# Fitting a nanobody to a GIY-YIG domain protein

A leucine on one of the target's helices offered its oily side chain to the binder, beside a stretch of β-strand. The target was a bacterial GIY-YIG domain-containing protein, and the binder was a nanobody (VHH) of 120 residues. All structures and effects on binding here were a model's predictions, and none was measured.

Target sequence: MTQDIRVSARPARTGGAATHWHVYLLECADGTLYCGVTTDLARRLAQHNGLAPGGARYTSGRRPVRLLASRVCAHKSAALRLECAVKARPRAEKILFLQQGVVAPC

Starting nanobody: QVQLQESGGGLVQPGGSLRLSCAASGLITTDYIASWYRQAPGKERELVATTGPSGSSAQYADSVKGRFTISRDNAKNTVSLQMNSLKPEDTAVYYCNLIPRSGEVYLPYWGQGTQVTVSS

A model of the two together, with the target as the first chain:
Amino acid sequence: MTQDIRVSARPARTGGAATHWHVYLLECADGTLYCGVTTDLARRLAQHNGLAPGGARYTSGRRPVRLLASRVCAHKSAALRLECAVKARPRAEKILFLQQGVVAPC
Amino acid sequence: QVQLQESGGGLVQPGGSLRLSCAASGLITTDYIASWYRQAPGKERELVATTGPSGSSAQYADSVKGRFTISRDNAKNTVSLQMNSLKPEDTAVYYCNLIPRSGEVYLPYWGQGTQVTVSS
């Protein structure tokens, strides 16, 4: 006897403030790119630029950083997979892939 | 297509105030990040203030905390930067940056900048 297995991630809770998962791409002052995930894109941009605590070591030495693009995902797992896929793309493809690419497993 | 126009720059004495405005045409959402950057002569552009669409409080560079206030007026599609107690080191071109949501993506738009000069 086999159990019926439903293959889908649970949706975000809809009874209160919605949580959006953002995959984002920054350009650093040295021209390198940083890709990350956050639930609060404005706060994360501020953190990377040193306006608030909790930035990243990579970007703290490469300020100012500016947002090039981001994409909202319904679930954290989809955001993490998209982040992994964006990091794996060549530099020239990262923005377009972030905006329009199909999410793949890391 | 979103287009941004900054206004309110000018020459002011130290200790004075200016209010910058960023008017957005073509903006059809309130789901956007608003930021002000500045670039002094010979320096890198730096983030001065930023605020999110909802649930986020405004964040400021340490050099401007307590003197500058970012605000949004969604009814008029404008973002403002109130700058008080201005110092010569605040002299820069100030750029508005809006990052609206379109579908699943957020895409940045930039104004052309407005000059602020603080000088005796």

That leucine was L41. Residues are numbered sequentially along each chain, without an antibody numbering scheme. Each design made one replacement in the parent, meaning the best nanobody up to that point.

## 1. P100A

When it came to P100A, predicted binding got far worse. Neither proline nor alanine at this CDR3 position held a steady contact with the target, yet the binder's T50, P108 and W110 lost their contacts with target A46, L68 and R66, respectively. Proline restricts the backbone, so it may have held the loop in a shape that positioned other residues.

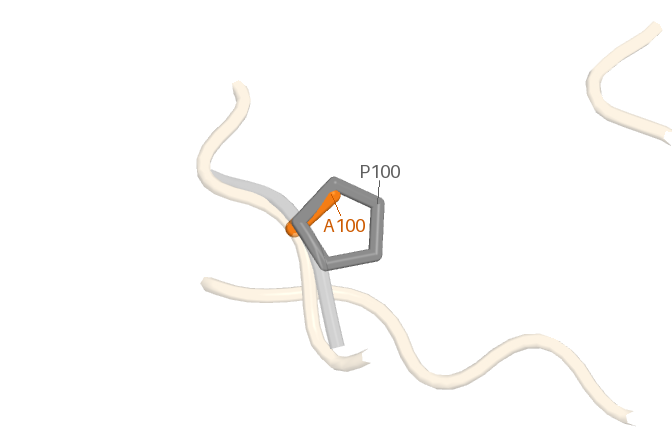
P100A, with no target residue near enough to draw; close-ups show the old side chain in gray, the new one in orange and target residues in blue. Throughout, dashed lines are the polar contacts of just the one model drawn; the discussion ignores those that don't recur across predictions.

## 2. I99R

Predicted binding after I99R was far worse than the parent's. The CDR3 isoleucine had rested against target L67, whereas the arginine design could not be placed reliably on the target. Burying a charge beside a leucine is costly, which probably explained the loss.

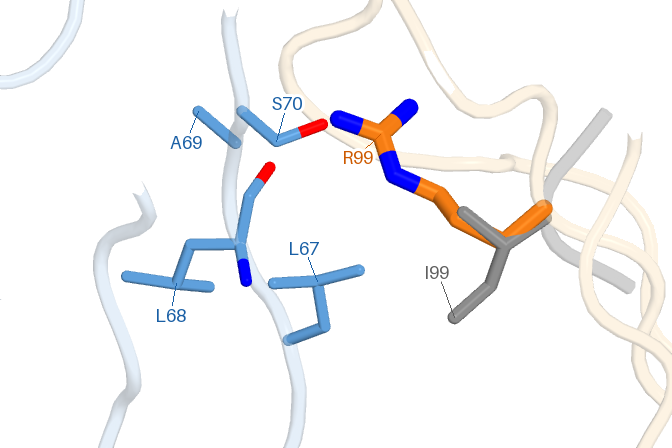
I99R with target L67, L68, A69 and S70.

## 3. S35L

Consider S35L, which sharply worsened predicted binding. The small CDR1 serine had only grazed target L45, and with leucine the model found no dependable arrangement of the complex. Two leucines can pair well, but there may have been no room here for a larger side chain.

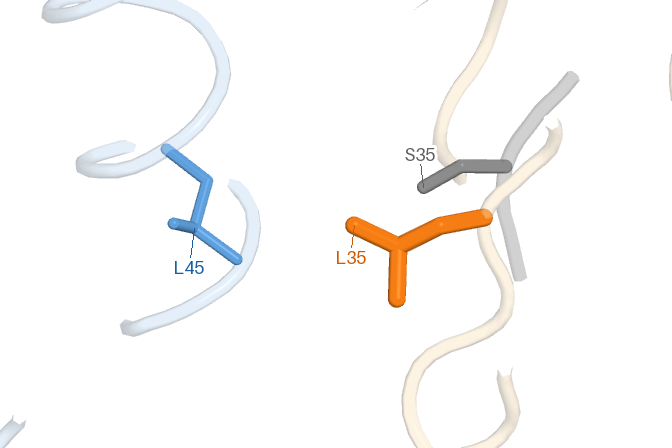
S35L beside target L45.

## 4. V105Y

With V105Y, binding was predicted to get worse. Valine in CDR3 had lain against target R71 and Q99. Tyrosine kept both contacts and added a hydrogen bond to the backbone of Q99, so the contacts alone did not explain the decline. An extra hydrogen bond did not guarantee a better design.

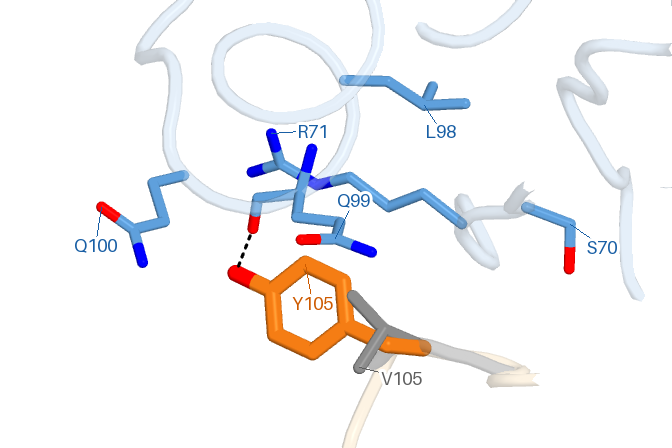
V105Y with target S70, R71, L98, Q99 and Q100.

## 5. S56D

Modelled binding after S56D was on par with the parent's. Neither side chain at this CDR2 position touched the target consistently. The new charge presumably stayed in water, where it cost little and offered little. The starting nanobody remained the parent.

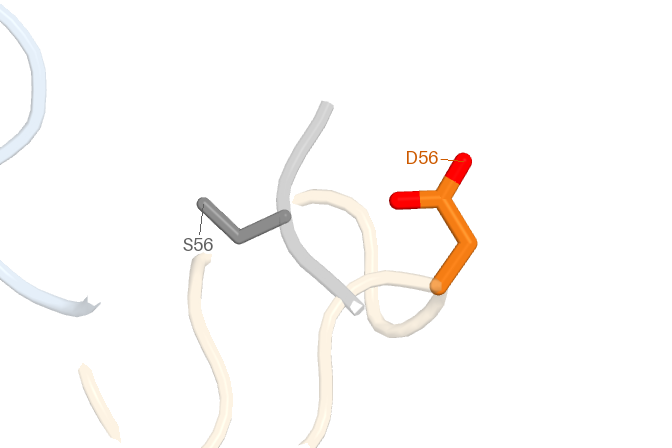
S56D, with the old binder laid onto the new pose and no target residue close enough to draw.

## 6. Y106P

Next came Y106P, which weakened predicted binding. The CDR3 tyrosine had nestled against target H22, L41 and V72, while its backbone hydrogen-bonded to that of S70. Proline, which lacks both an aromatic ring and a backbone NH, kept no lasting contact.

The binder shifted. Its I33 reached target L67, and its Y37 and R101 formed hydrogen bonds to the V65 backbone and H22, respectively. Meanwhile, binder E44 left P64, Q59 left L51, and E104 lost its salt bridge to R71. The tyrosine had apparently helped anchor the original pose.

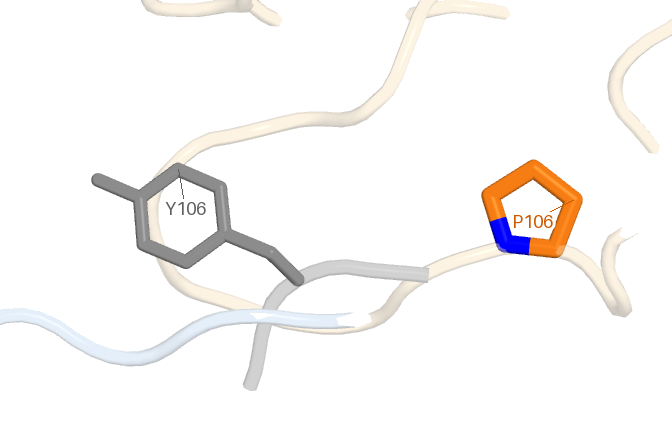
Y106P, with the old binder laid onto the new pose and no target residue within drawing range.

## 7. I33R

As for I33R, predicted binding got much worse. This CDR1 isoleucine had covered L41 and A42 on the target helix, and arginine left the binder's position uncertain. A long, charged side chain was likely a poor partner for that nonpolar patch.

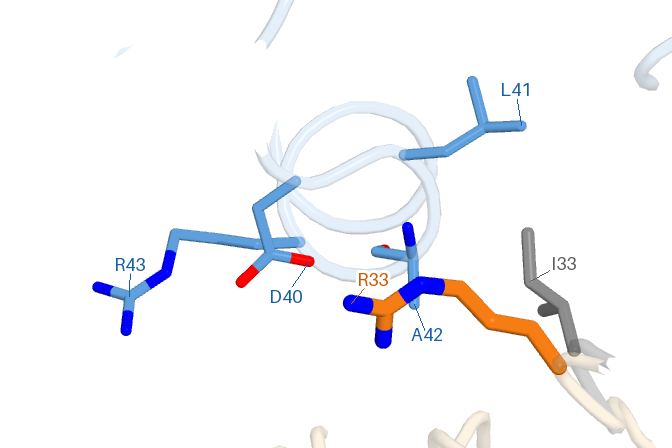
I33R laid onto the earlier design's pose, with target D40, L41, A42 and R43.

## 8. P108L

Computed binding after P108L fell far below the parent's. Proline in CDR3 had sat against target L68, but leucine yielded no trustworthy complex. Being hydrophobic was evidently not enough, and the proline's compact shape or backbone constraint may have mattered.

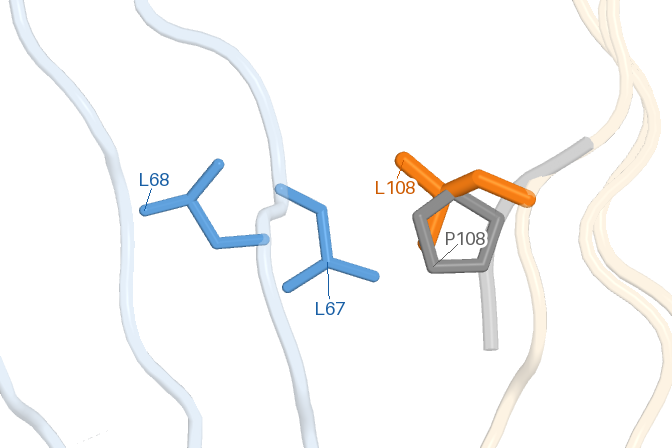
P108L with target L67 and L68.

## 9. I33L

Consider I33L, which improved predicted binding. Leucine met the same target residues as isoleucine, L41 and A42, so the contacts did not reveal why. It branches one carbon farther from the backbone and may have fitted the helix more comfortably while keeping the nonpolar character that arginine had lacked. This design became the parent.

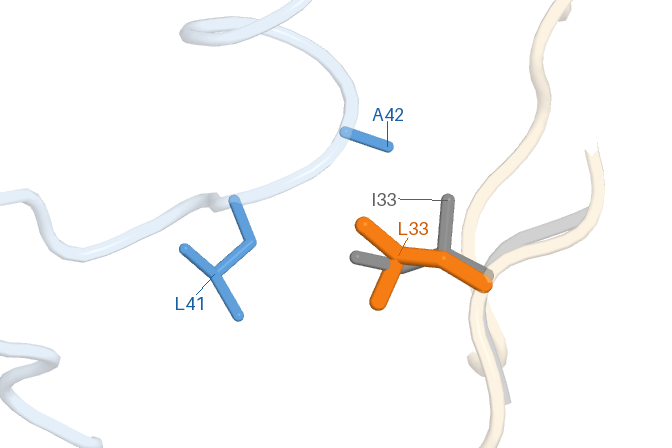
I33L against target L41 and A42.

## 10. R101Y

When it came to R101Y, predicted binding stayed about where it was. In the new parent, this CDR3 arginine only brushed target H20 and V72. Tyrosine leaned on target L41 instead, while the binder's W110 lost contact with target R66. The gain and loss may have cancelled, and the replacement was not kept.

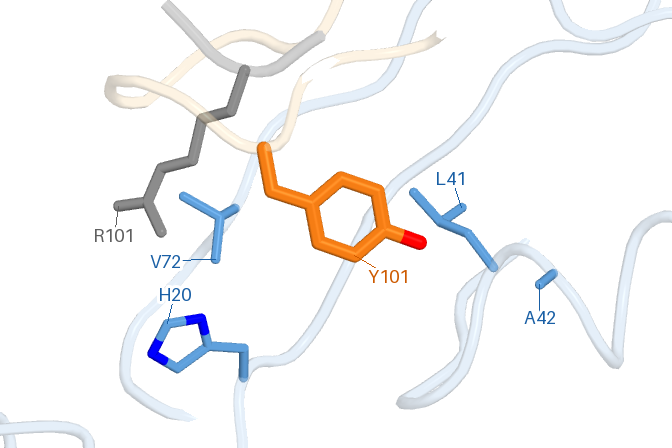
R101Y with target H20, L41, A42 and V72.

## 11. E104S

Predicted binding after E104S was worse than the parent's. The CDR3 glutamate had formed a salt bridge with target R71 and a hydrogen bond between its own backbone and that of V72. Serine preserved the backbone bond but, being short and neutral, lost the salt bridge. That suggested the acidic side chain had been contributing.

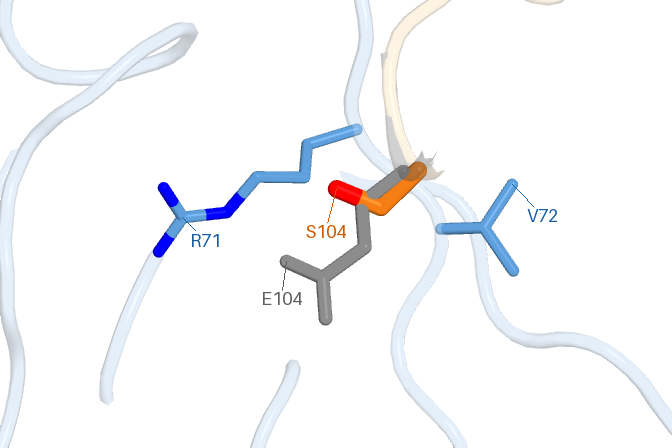
E104S with target R71 and V72.

## 12. L107T

Take L107T, which left modelled binding essentially unchanged. The CDR3 leucine had touched target A69 and Q99, whereas threonine only skimmed Q99. Nearby, binder E104 settled against target V72 and binder V105 drew away from R71. The position seemed to tolerate a smaller, more polar residue, though the parent kept its leucine.

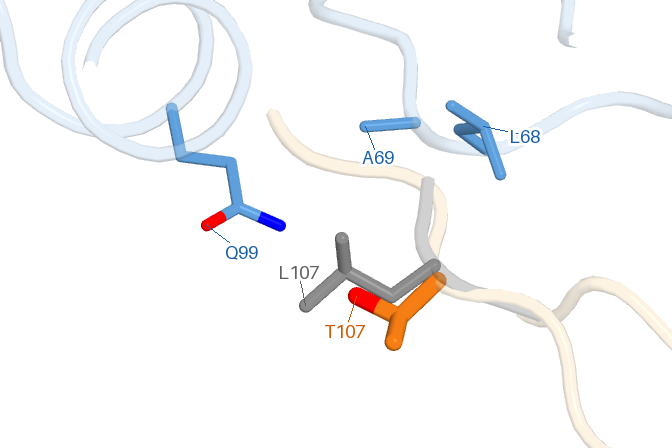
L107T with target L68, A69 and Q99.

## 13. P108W

With P108W, predicted binding got far worse. The proline's contact with target L68 gave way to a complex that could not be modelled with confidence. Both leucine and tryptophan had now fared badly here, consistent with a need for proline's small size, its rigidity or both.

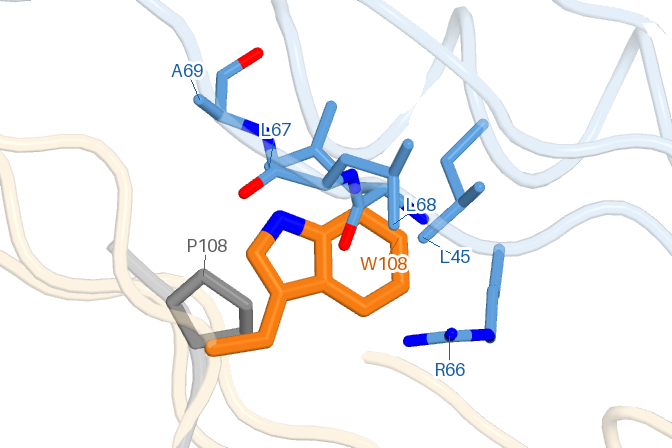
P108W laid onto the earlier design's pose, with target L45, R66, L67, L68 and A69.

## 14. T50I

Binding after T50I was predicted to be much weaker than the parent's. The CDR2 threonine had touched target A46, while isoleucine met A42 and L45, and the binder moved. Its R101 gained contact with target L41 and H22, including a hydrogen bond to the histidine. However, binder E44 left P64, V105 left R71, and E104 lost its backbone bond to V72. The bulkier side chain may have levered the nanobody out of a better position.

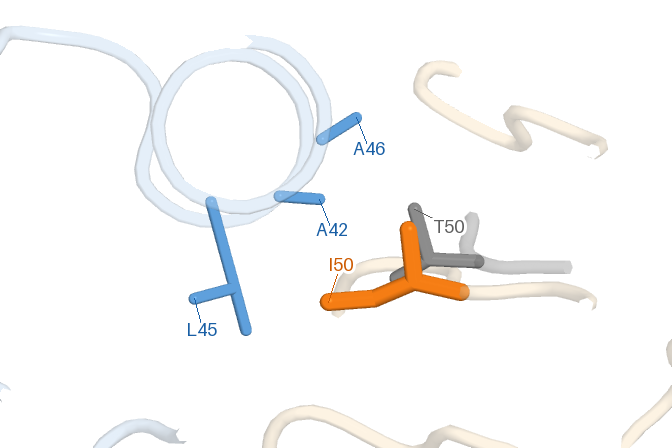
T50I with target A42, L45 and A46.

## 15. Y106W

Consider Y106W, which greatly worsened predicted binding. In this parent, tyrosine lay against target H22 and L41 and shared a backbone hydrogen bond with S70. With tryptophan, no convincing pose emerged. Taken with the proline result, this suggested a space that suited tyrosine's shape, since even another aromatic residue could not substitute.

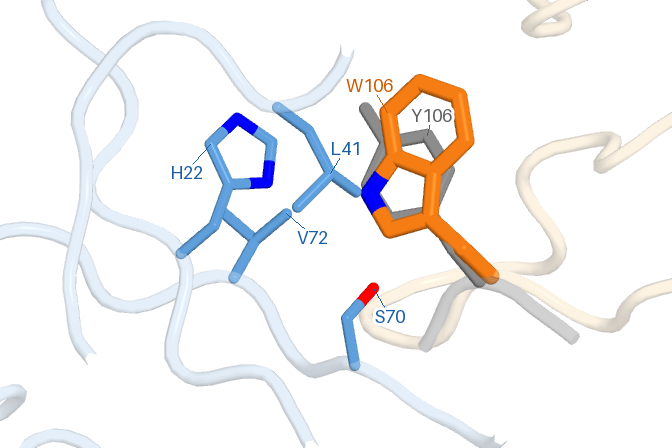
Y106W with target H22, L41, S70 and V72.

## 16. V105D

As for V105D, computed binding dropped steeply. Valine had contacted target R71 and Q99, and aspartate left the binder without a credible placement. An acid near an arginine might look attractive, but it must shed water and reach a suitable geometry to pair. With tyrosine also unfavorable, this position appeared to prefer something compact and nonpolar.

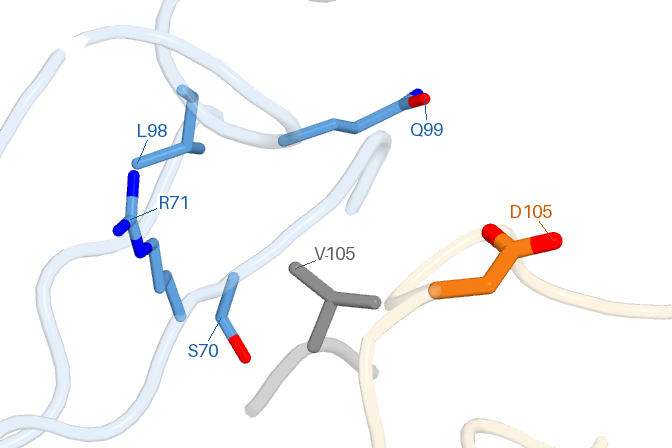
V105D laid onto the earlier design's pose, with target S70, R71, L98 and Q99.

## 17. I99F

Predicted binding after I99F was better than the parent's. Isoleucine had touched only target L67, whereas phenylalanine also reached L41, A69 and S70, spanning helix and strand. Binder L47, E104 and Y106 gained side contacts with target L45, V72 and S70, respectively, while binder T50 left A46 and V105 left R71.

The ring probably filled space that isoleucine had left open. This also suggested that arginine's problem here had been its charge more than its size. The replacement was kept.

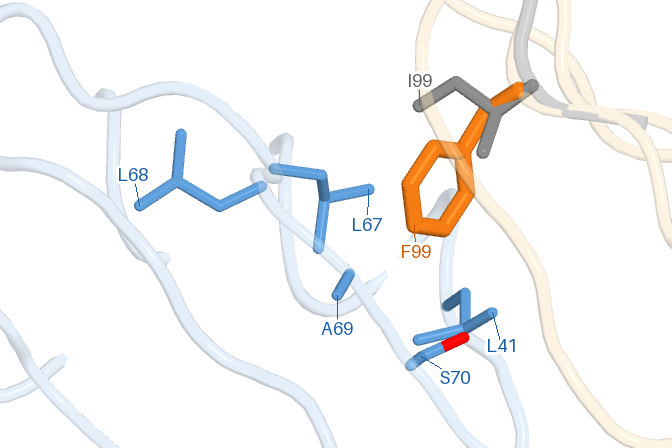
I99F with target L41, L67, L68, A69 and S70.

## The resulting nanobody

The best design carried I33L and I99F. It was predicted to bind far better than the starting nanobody, with a confidently modelled interface.

Final sequence: QVQLQESGGGLVQPGGSLRLSCAASGLITTDYLASWYRQAPGKERELVATTGPSGSSAQYADSVKGRFTISRDNAKNTVSLQMNSLKPEDTAVYYCNLFPRSGEVYLPYWGQGTQVTVSS

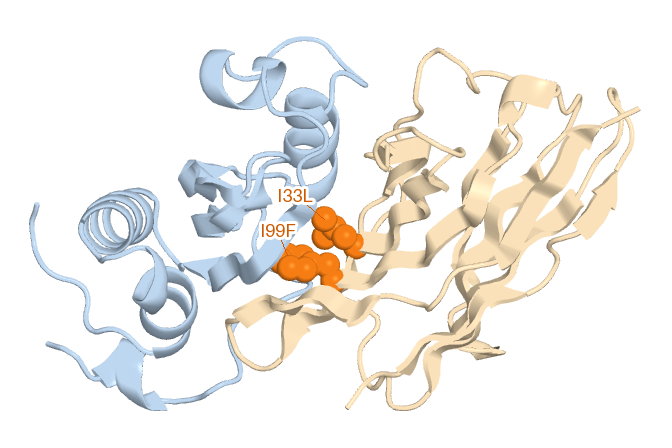
The whole final complex, with the target in pale blue, the binder in pale orange and the side chains that differ from the start as orange spheres.

## What this target wants from a binder

The predictions favored closely fitted hydrophobic cover around target L41 and the neighboring strand. On the binder, that meant leucine at 33 against L41 and A42, phenylalanine at 99 reaching across to L67, and tyrosine at 106 against H22 and L41.

They also favored a CDR3 able to pair its backbone with the target strand, joining binder Y106 to S70 and E104 to V72. Glutamate was preferred over serine at 104, although its salt bridge was not among the final contacts. Compact valine suited 105, and prolines suited 100 and 108, possibly by shaping the loop. Positions 56, 101 and 107 each tolerated the one replacement tried.

The binder's framework completed the modelled interface, with Y37 hydrogen-bonded to the target V65 backbone, E44 at P64, L47 at L45, N49 and L51, A61 at L51, and W110 at R66. Q59 of CDR2 touched target A46. These positions were never varied, so their preferences remained unknown.

The predictions argued against arginine at binder positions 33 and 99, aspartate at 105, loss of either proline, and extra bulk at 35, 50, 105, 106 or 108. A larger side chain was favored only at 99, where a nonpolar ring appeared to have room.